Fitting a nanobody to a SocA-like Panacea domain

The chemical problem was to cover a largely helical surface where tryptophans, tyrosines and a leucine lay among charged side chains. Burying greasy groups pays, but burying a charge without a partner is costly. The target was a bacterial antitoxin SocA-like Panacea domain-containing protein, and the binder was a nanobody. All structures and binding effects here were computed, and none was observed experimentally.

Target sequence: MATVLDVAEYILKKMGSVTAMKLQKLVYYSQAWSTVWDGDVIFPEKIEAWANGPVCPELFDAHKGKFHVTSVGGNPEAVSDVQKETVDEVIRYYGEETSQYLSDLTHSESPWKDARKGLSARKRGNQEITPSAMEEFYSSLPGS

Starting nanobody: EVQLVESGGGLVQAGGSLRLSCVASGITGGLFLVAWYRQPPGNERDWVATIVGSRTYYADSVKGRFTVSRDNAKNTLYLQMNSLEPEDTATYYCWDRLRNIWGQGTLVTVSS

Predicted starting complex, target first:
């Protein structure tokens, strides 16, 4: 099973240098759409609802102190071909947006909002955004 | 500002084909989760088809007859409608779900 660092390294290989905040959001959306399109997560590491949006703490530790990230030491070859297709779609459609736009977008979506219930906008919080919460919300976006 | 504009509607005989377009302006990041809806005269708006990423989804009533596609270089969503039936008569709308923006609609009339 790929780790979050492997997915992040794959994203960085495809895009080059990105801001740490954008990298976190692209990793989040990759995991989220994997639950919908592929029926499972890409990586086992948990994603938490931080004040500025979804963050994987293990990825945060790998880029802590850097504004732009070029590598996190992962192995992109650990990402399967099916998973690469999912990540490529996420890069294509979210990757051109600013990190602030992506942060604002996650704040408007129930996976982050529900994990933040009862917290003010700036209060620290670390409740997990579960794979089931992601699957439930993002699977509902196609028509009904 | 972001706008969606549909075109390609018109009068067509049953069994015919039409291709609808929905052009987006003022967007960044392209069209990701976009859909076609239709409103038959005197009825509620019904879902027709959705494209999200590279995946497509269809209402049962149009499966096999309609094809949704997207050209992100042109920020354009398409609906290819084949084997049209009188029951397909409606105003067709495109919807960017993530931005919650609707087009103004294009009328399709299918005569028997």
């Amino acid at each position: 099973m790929a780790t979050v660092l492997d997915v992040a390294e794959y994203i960085l290989k495809k895009m080059g240098s990105v801001t740490a905040m954008k990298l976190q959001k692209l990793v989040y959306y990759s995991q989220a759409w994997s639950t919908v399109w592929d029926g499972d997560v890409i990586f086992p590491e948990k994603i938490e609802a931080w004040a500025n949006g979804p963050v994987c703490p293990e990825l945060f530790d790998a880029h802590k102190g850097k504004f732009h990230v070029t590598s996190v030491g992962g192995n992109p070859e650990a990402v399967s071909d099916v998973q690469k297709e999912t990540v490529d779609e996420v890069i294509r459609y979210y990757g051109e947006e600013t990190s602030q736009y992506l942060s604002d977008l996650t704040h408007s979506e129930s996976p982050w909002k529900d994990a933040r219930k009862g917290l003010s906008a700036r209060k620290r919080g670390n409740q997990e955004i579960t794979p089931s919460a992601m699957e439930e919300f993002y699977s509902s976006l196609p028509g009904s | 500002e972001v706008q969606l504009v549909e075109s390609g509607g018109g009068l067509v005989q049953a069994g015919g084909s039409l291709r609808l377009s929905c052009v987006a302006s003022g967007i960044t990041g392209g069209l990701f989760l976009v859909a076609w809806y239709r409103q038959p005269p005197g009825n509620e708006r019904d879902w027709v088809a959705t494209i999200v990423g590279s995946r497509t989804y269809y209402a049962d009533s149009v499966k096999g007859r309609f094809t949704v596609s997207r050209d992100n270089a042109k920020n354009t969503l398409y609906l290819q409608m084949n084997s049209l039936e009188p029951e397909d008569t409606a105003t067709y709308y495109c919807w960017d779900r993530l931005r919650n923006i609707w087009g103004q609609g294009t009328l399709v009339t299918v005569s028997s």

Residues were numbered sequentially along each chain, without an antibody scheme. Every substitution was in the binder, and each step was compared with the parent sequence, the best design up to that point.

1. We began with T28->K + R55->K + R97->Y. In the binder, T28 of CDR1 grazed target E97, R55 of CDR2 lay against target W37 and paired with D38, and R97 of CDR3 rested on target L141. Carrying these substitutions, the binder was predicted to bind better, and it became the parent sequence. K28 brushed target E96, K55 lost the salt bridge, and Y97 kept target L141 while hydrogen-bonding to E109. Tyrosine plausibly suited that mixed environment, though the credit could not be divided.

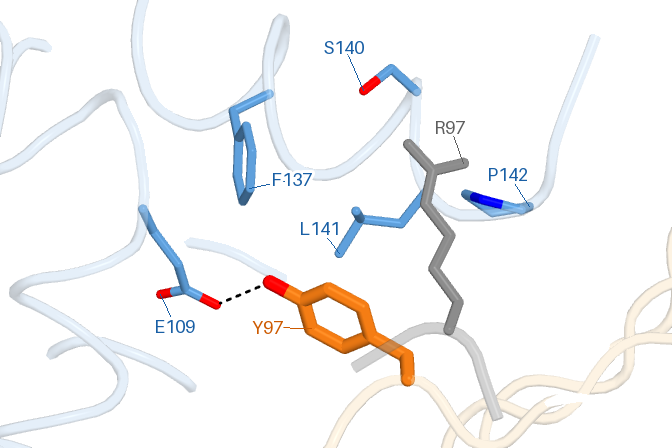
R97->Y near target E109 and L141, with the old side chain gray, the new one orange and target residues blue. Each close-up shows one of several predicted models, with close polar atoms joined by dashes; only those that persist from model to model count as bonds in the text.

2. Next came F32->I + Y97->R. Binder F32, in CDR1, nestled among target W33, W37, Y93 and Y94, while binder Y97 spanned target E109 and L141. The pair was likely a major setback. No reliable pose emerged. Since arginine had been tolerated at 97 initially, suspicion fell on losing the phenyl ring from the aromatic cluster.

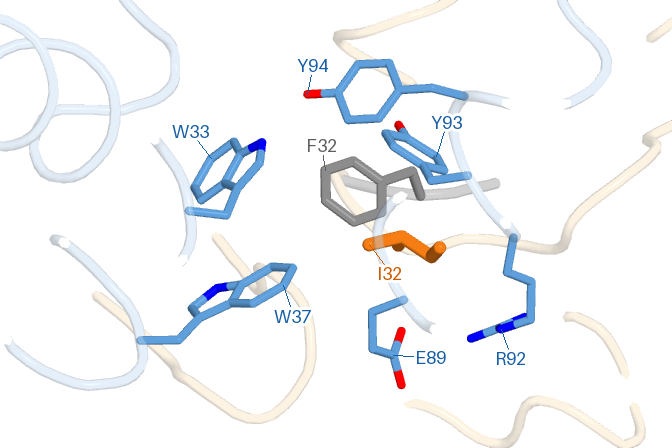
F32->I among target W33, W37, Y93 and Y94.

3. In T50->Y + R99->H, CDR2's T50 had touched target P142 and hydrogen-bonded to its backbone, and CDR3's R99 had formed a salt bridge with target E97. This variant was flagged as probably tighter and was carried forward. Y50 lay against the proline, and H99 hydrogen-bonded to the glutamate. Binder Y37 now engaged target P142 and binder Y97 bonded to target Y94, while binder W47 and Y57 lost contacts. Aromatic rings stack well on proline, which may have helped.

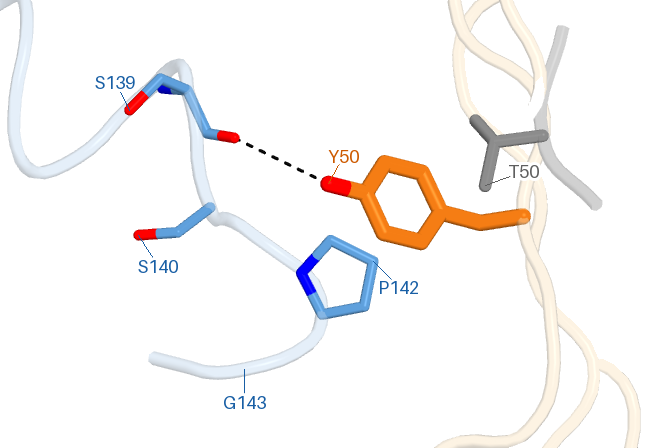
T50->Y beside target S139 and P142.

4. F32->I + L33->W altered CDR1 where F32 met the target's aromatic cluster and L33 touched target W33 and L141. Predicted binding dropped sharply, with no dependable pose. The lost phenyl ring, a crowding tryptophan, or both could have been responsible.

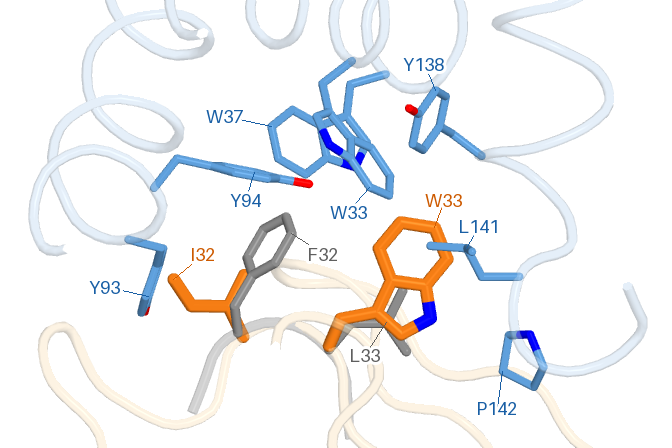
L33->W + F32->I, overlaid on the parent's pose, near target W33, W37, Y93 and L141.

5. Y50->I replaced the ring lying against target P142. In the calculations, it appeared to compromise binding severely. The binder could not be placed with confidence. Threonine had been tolerated here, so size alone seemed a poor explanation; isoleucine offered neither a ring nor a hydroxyl.

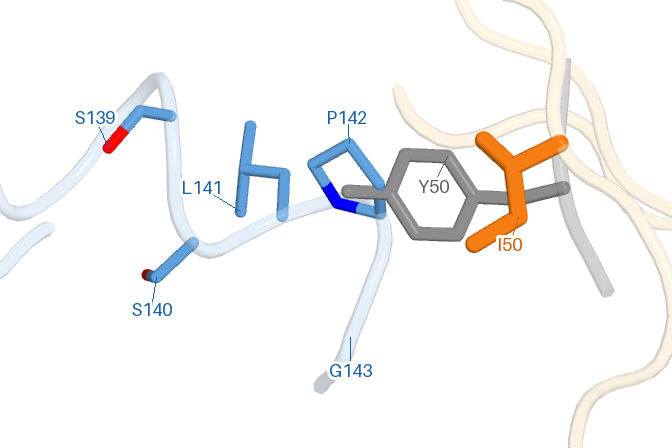
Y50->I near target S139 and P142.

6. K55->R restored the original residue where lysine only skimmed target W37. The computed verdict was stabilizing for binding, and this became the parent sequence. Arginine made fuller contact with the tryptophan, probably because its flat guanidinium suited an indole face.

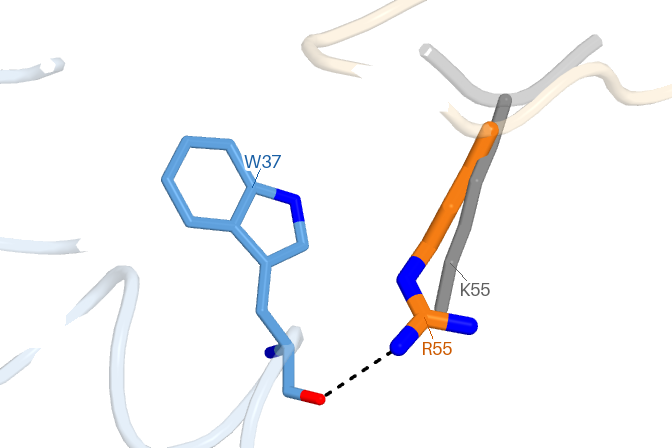
K55->R beside target W37.

7. K28->Y + A35->Y + R55->L changed binder residues that respectively brushed target E96, touched P142 and lay against W37. With all three, the binder was expected to bind far worse. No trustworthy pose remained. Tyrosine at 35 may have crowded the proline, and the favorable arginine was gone, but neither effect was isolated.

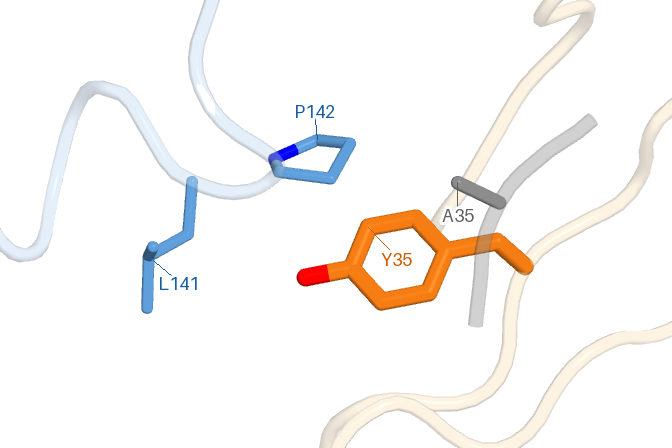
A35->Y near target L141 and P142.

8. In L31->K + L98->I, CDR1's L31 had grazed target Y93, while CDR3's L98 had covered target Y93 and Y94 and hydrogen-bonded through its backbone to Y101. The combination was likely a large setback. The binder adopted a different pose, with K31 reaching target D38, V82, E85, T86 and E89, and I98 meeting target W33, W37 and Y93. The new contacts, including a salt bridge to target D38, apparently could not compensate for the original fit.

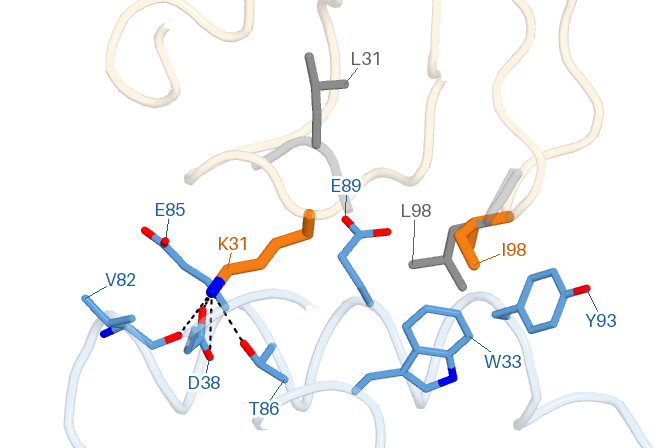
L98->I + L31->K, with the parent overlaid on the variant's pose, near target W33, D38, E85 and Y93.

9. H99->Y exchanged the histidine that hydrogen-bonded to target E97. It was flagged as probably looser than the parent sequence. Tyrosine kept that bond and added packing, but binder Y50 lost a hydrogen bond to the backbone of target S139. The larger ring may have shifted the binder, although the local contacts did not explain the decline.

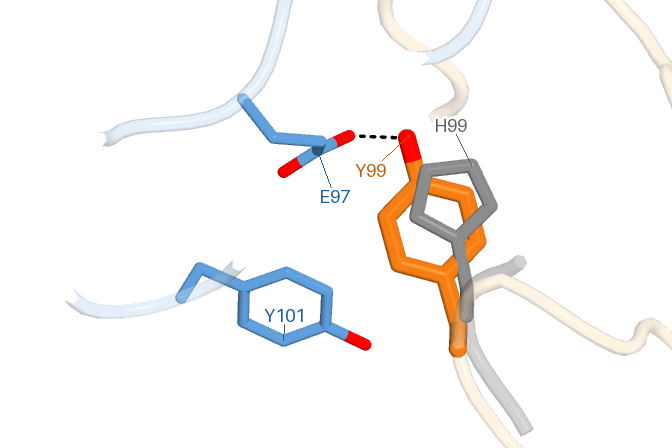
H99->Y near target E97 and Y101.

10. G30->L added a side chain where CDR1 lightly touched target Y93. Modelled binding fell steeply, leaving no convincing pose. The loop probably lacked room for leucine or needed glycine's backbone freedom.

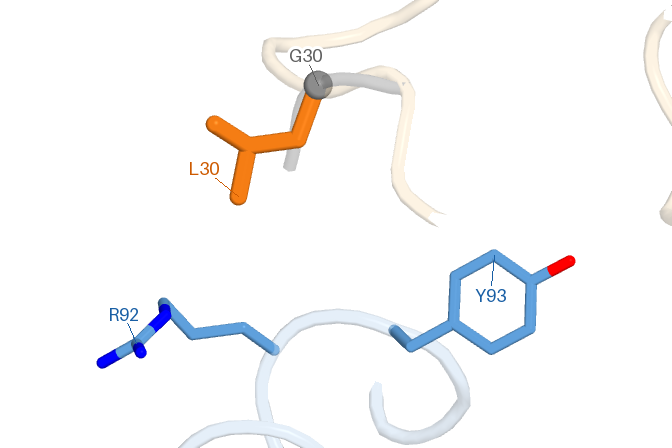
G30->L near target R92 and Y93.

11. G29->S + G53->A replaced two glycines, one in CDR1 skimming target R92, Y93 and E96, the other in CDR2 skimming target E89. The pair appeared to boost predicted binding and joined the parent sequence. S29 formed hydrogen bonds with target R92, involving both backbones, and A53 settled against target W37 and E89. These small additions plausibly filled gaps without crowding, though neither was tested alone.

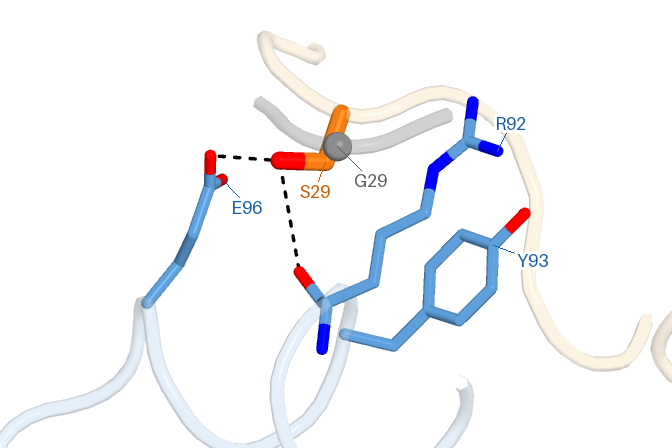
G29->S near target R92, Y93 and E96.

12. In K28->L + V52->T, K28 had brushed target E96, and CDR2's V52 had contacted target W33 and W37. The computed verdict was strongly destabilizing. L28 found no lasting partner, and T52 traded the tryptophans for a hydrogen bond to target E89. Binder F32 and Y37 gained contacts, but S29, Y50 and A53 lost some. A hydroxyl may have been ill suited to this greasy spot.

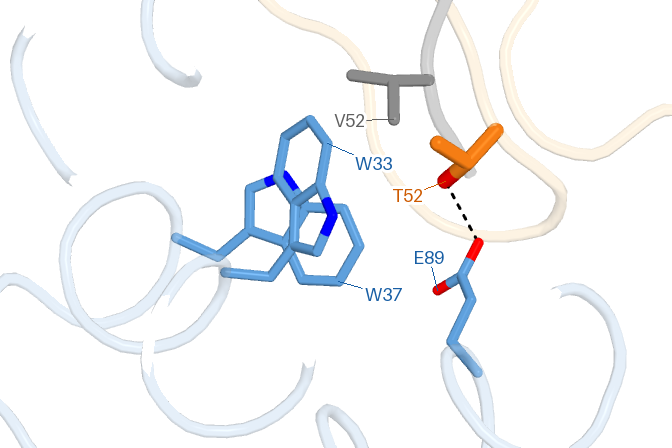
V52->T near target W33, W37 and E89.

13. F32->I + L98->I changed two binder residues that both lay against target Y93 and Y94. Carrying them, the binder was predicted to bind much worse, and its placement became uncertain. Isoleucine kept the hydrophobicity, so shape was the likely problem at one or both positions.

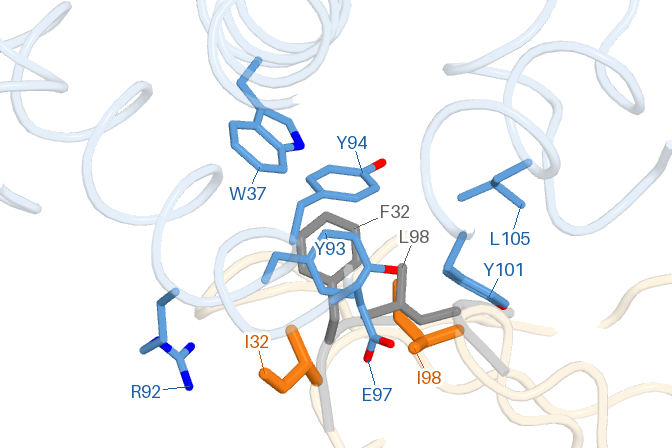
L98->I + F32->I near target Y93, Y94 and Y101.

14. In L33->F + Y97->G, L33 had touched target W33, L141 and P142, while Y97 had bonded to target Y94 and E109 and covered L105 and L141. This was likely a severe setback, and no credible pose was found. Glycine discarded a well-connected side chain, and phenylalanine may have been too bulky.

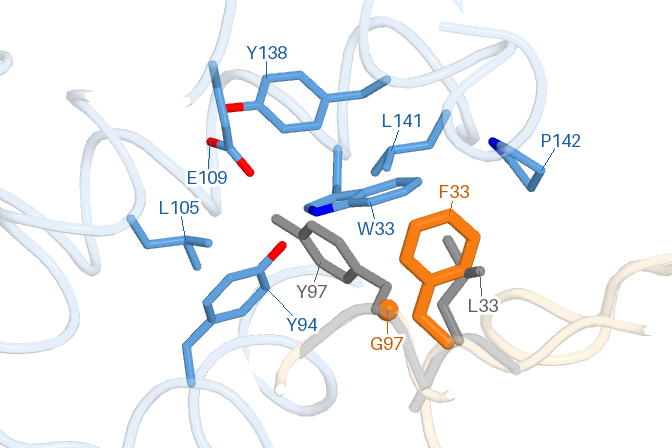
Y97->G + L33->F, overlaid on the parent's pose, near target W33, Y94, E109 and L141.

15. G30->A + R55->N changed the glycine beside target Y93 and the arginine on target W37. The variant was flagged as probably far looser. A30 grazed target R92 and Y93, and N55 scarcely reached the tryptophan. Binder S29 lost its bonds to target R92, and binder W95 left target P142. Even a methyl may have disturbed CDR1, but the shorter residue at 55 could also have been to blame.

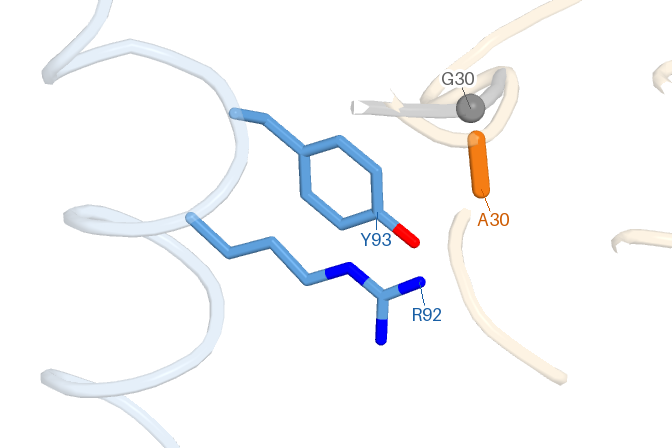
G30->A near target R92 and Y93.

16. L31->M + Y97->R replaced the leucine grazing target Y93 and the tyrosine spanning target Y94, L105, E109 and L141. Expected binding dropped heavily, without a secure pose. Arginine perhaps fitted the hydrophobic neighbors less well than tyrosine, though methionine's share was unknown.

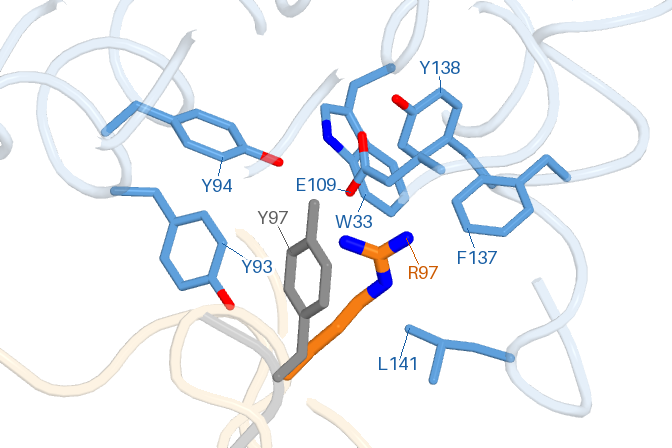
Y97->R near target Y94, E109 and L141.

17. S29->L replaced the serine hydrogen-bonded to target R92. In the calculations, it appeared to compromise binding badly. No pose could be trusted. Because glycine had also been tolerated, bulk seemed a likelier cause than the missing hydroxyl alone.

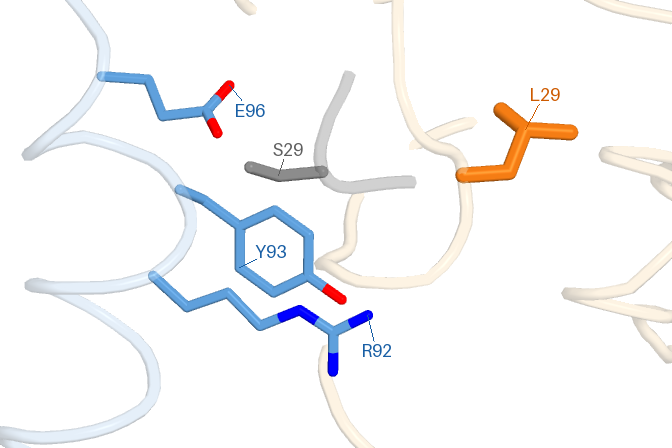
S29->L, overlaid on the parent's pose, near target R92, Y93 and E96.

The best design came from step 11 and carried T28->K + G29->S + T50->Y + G53->A + R97->Y + R99->H. It had a confidently modelled interface and was predicted to bind far better than the starting nanobody.

Final sequence: EVQLVESGGGLVQAGGSLRLSCVASGIKSGLFLVAWYRQPPGNERDWVAYIVASRTYYADSVKGRFTVSRDNAKNTLYLQMNSLEPEDTATYYCWDYLHNIWGQGTLVTVSS

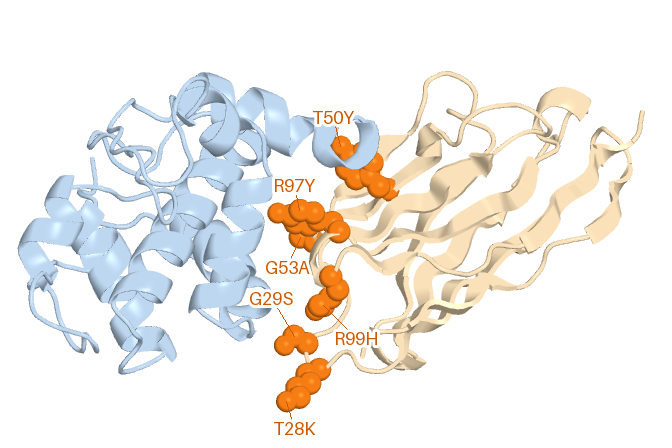
The whole final complex, with the target pale blue, the binder pale orange and side chains differing from the start as orange spheres.

What did this target want? Over target W33, W37, Y93 and Y94, the predictions favored closely fitted hydrophobic side chains: binder F32, L33, V52 and L98, with a small A53 and the flat cation of R55 against target W37. Around target P142 they favored aromatics, notably binder Y50, alongside Y37, W47, W95 and a small A35. Binder Y97 served both the greasy and polar groups near target L141 and E109, and histidine at 99 outdid tyrosine beside target E97.

The predictions also favored keeping CDR1 compact near target R92 and Y93, with serine at 29 and glycine at 30. The clearest things to avoid were leucine at either position and isoleucine at 50. Isoleucine at 32 or 98, aromatics at 33 and a polar residue at 52 also looked unfavorable, although each was tried only alongside other substitutions.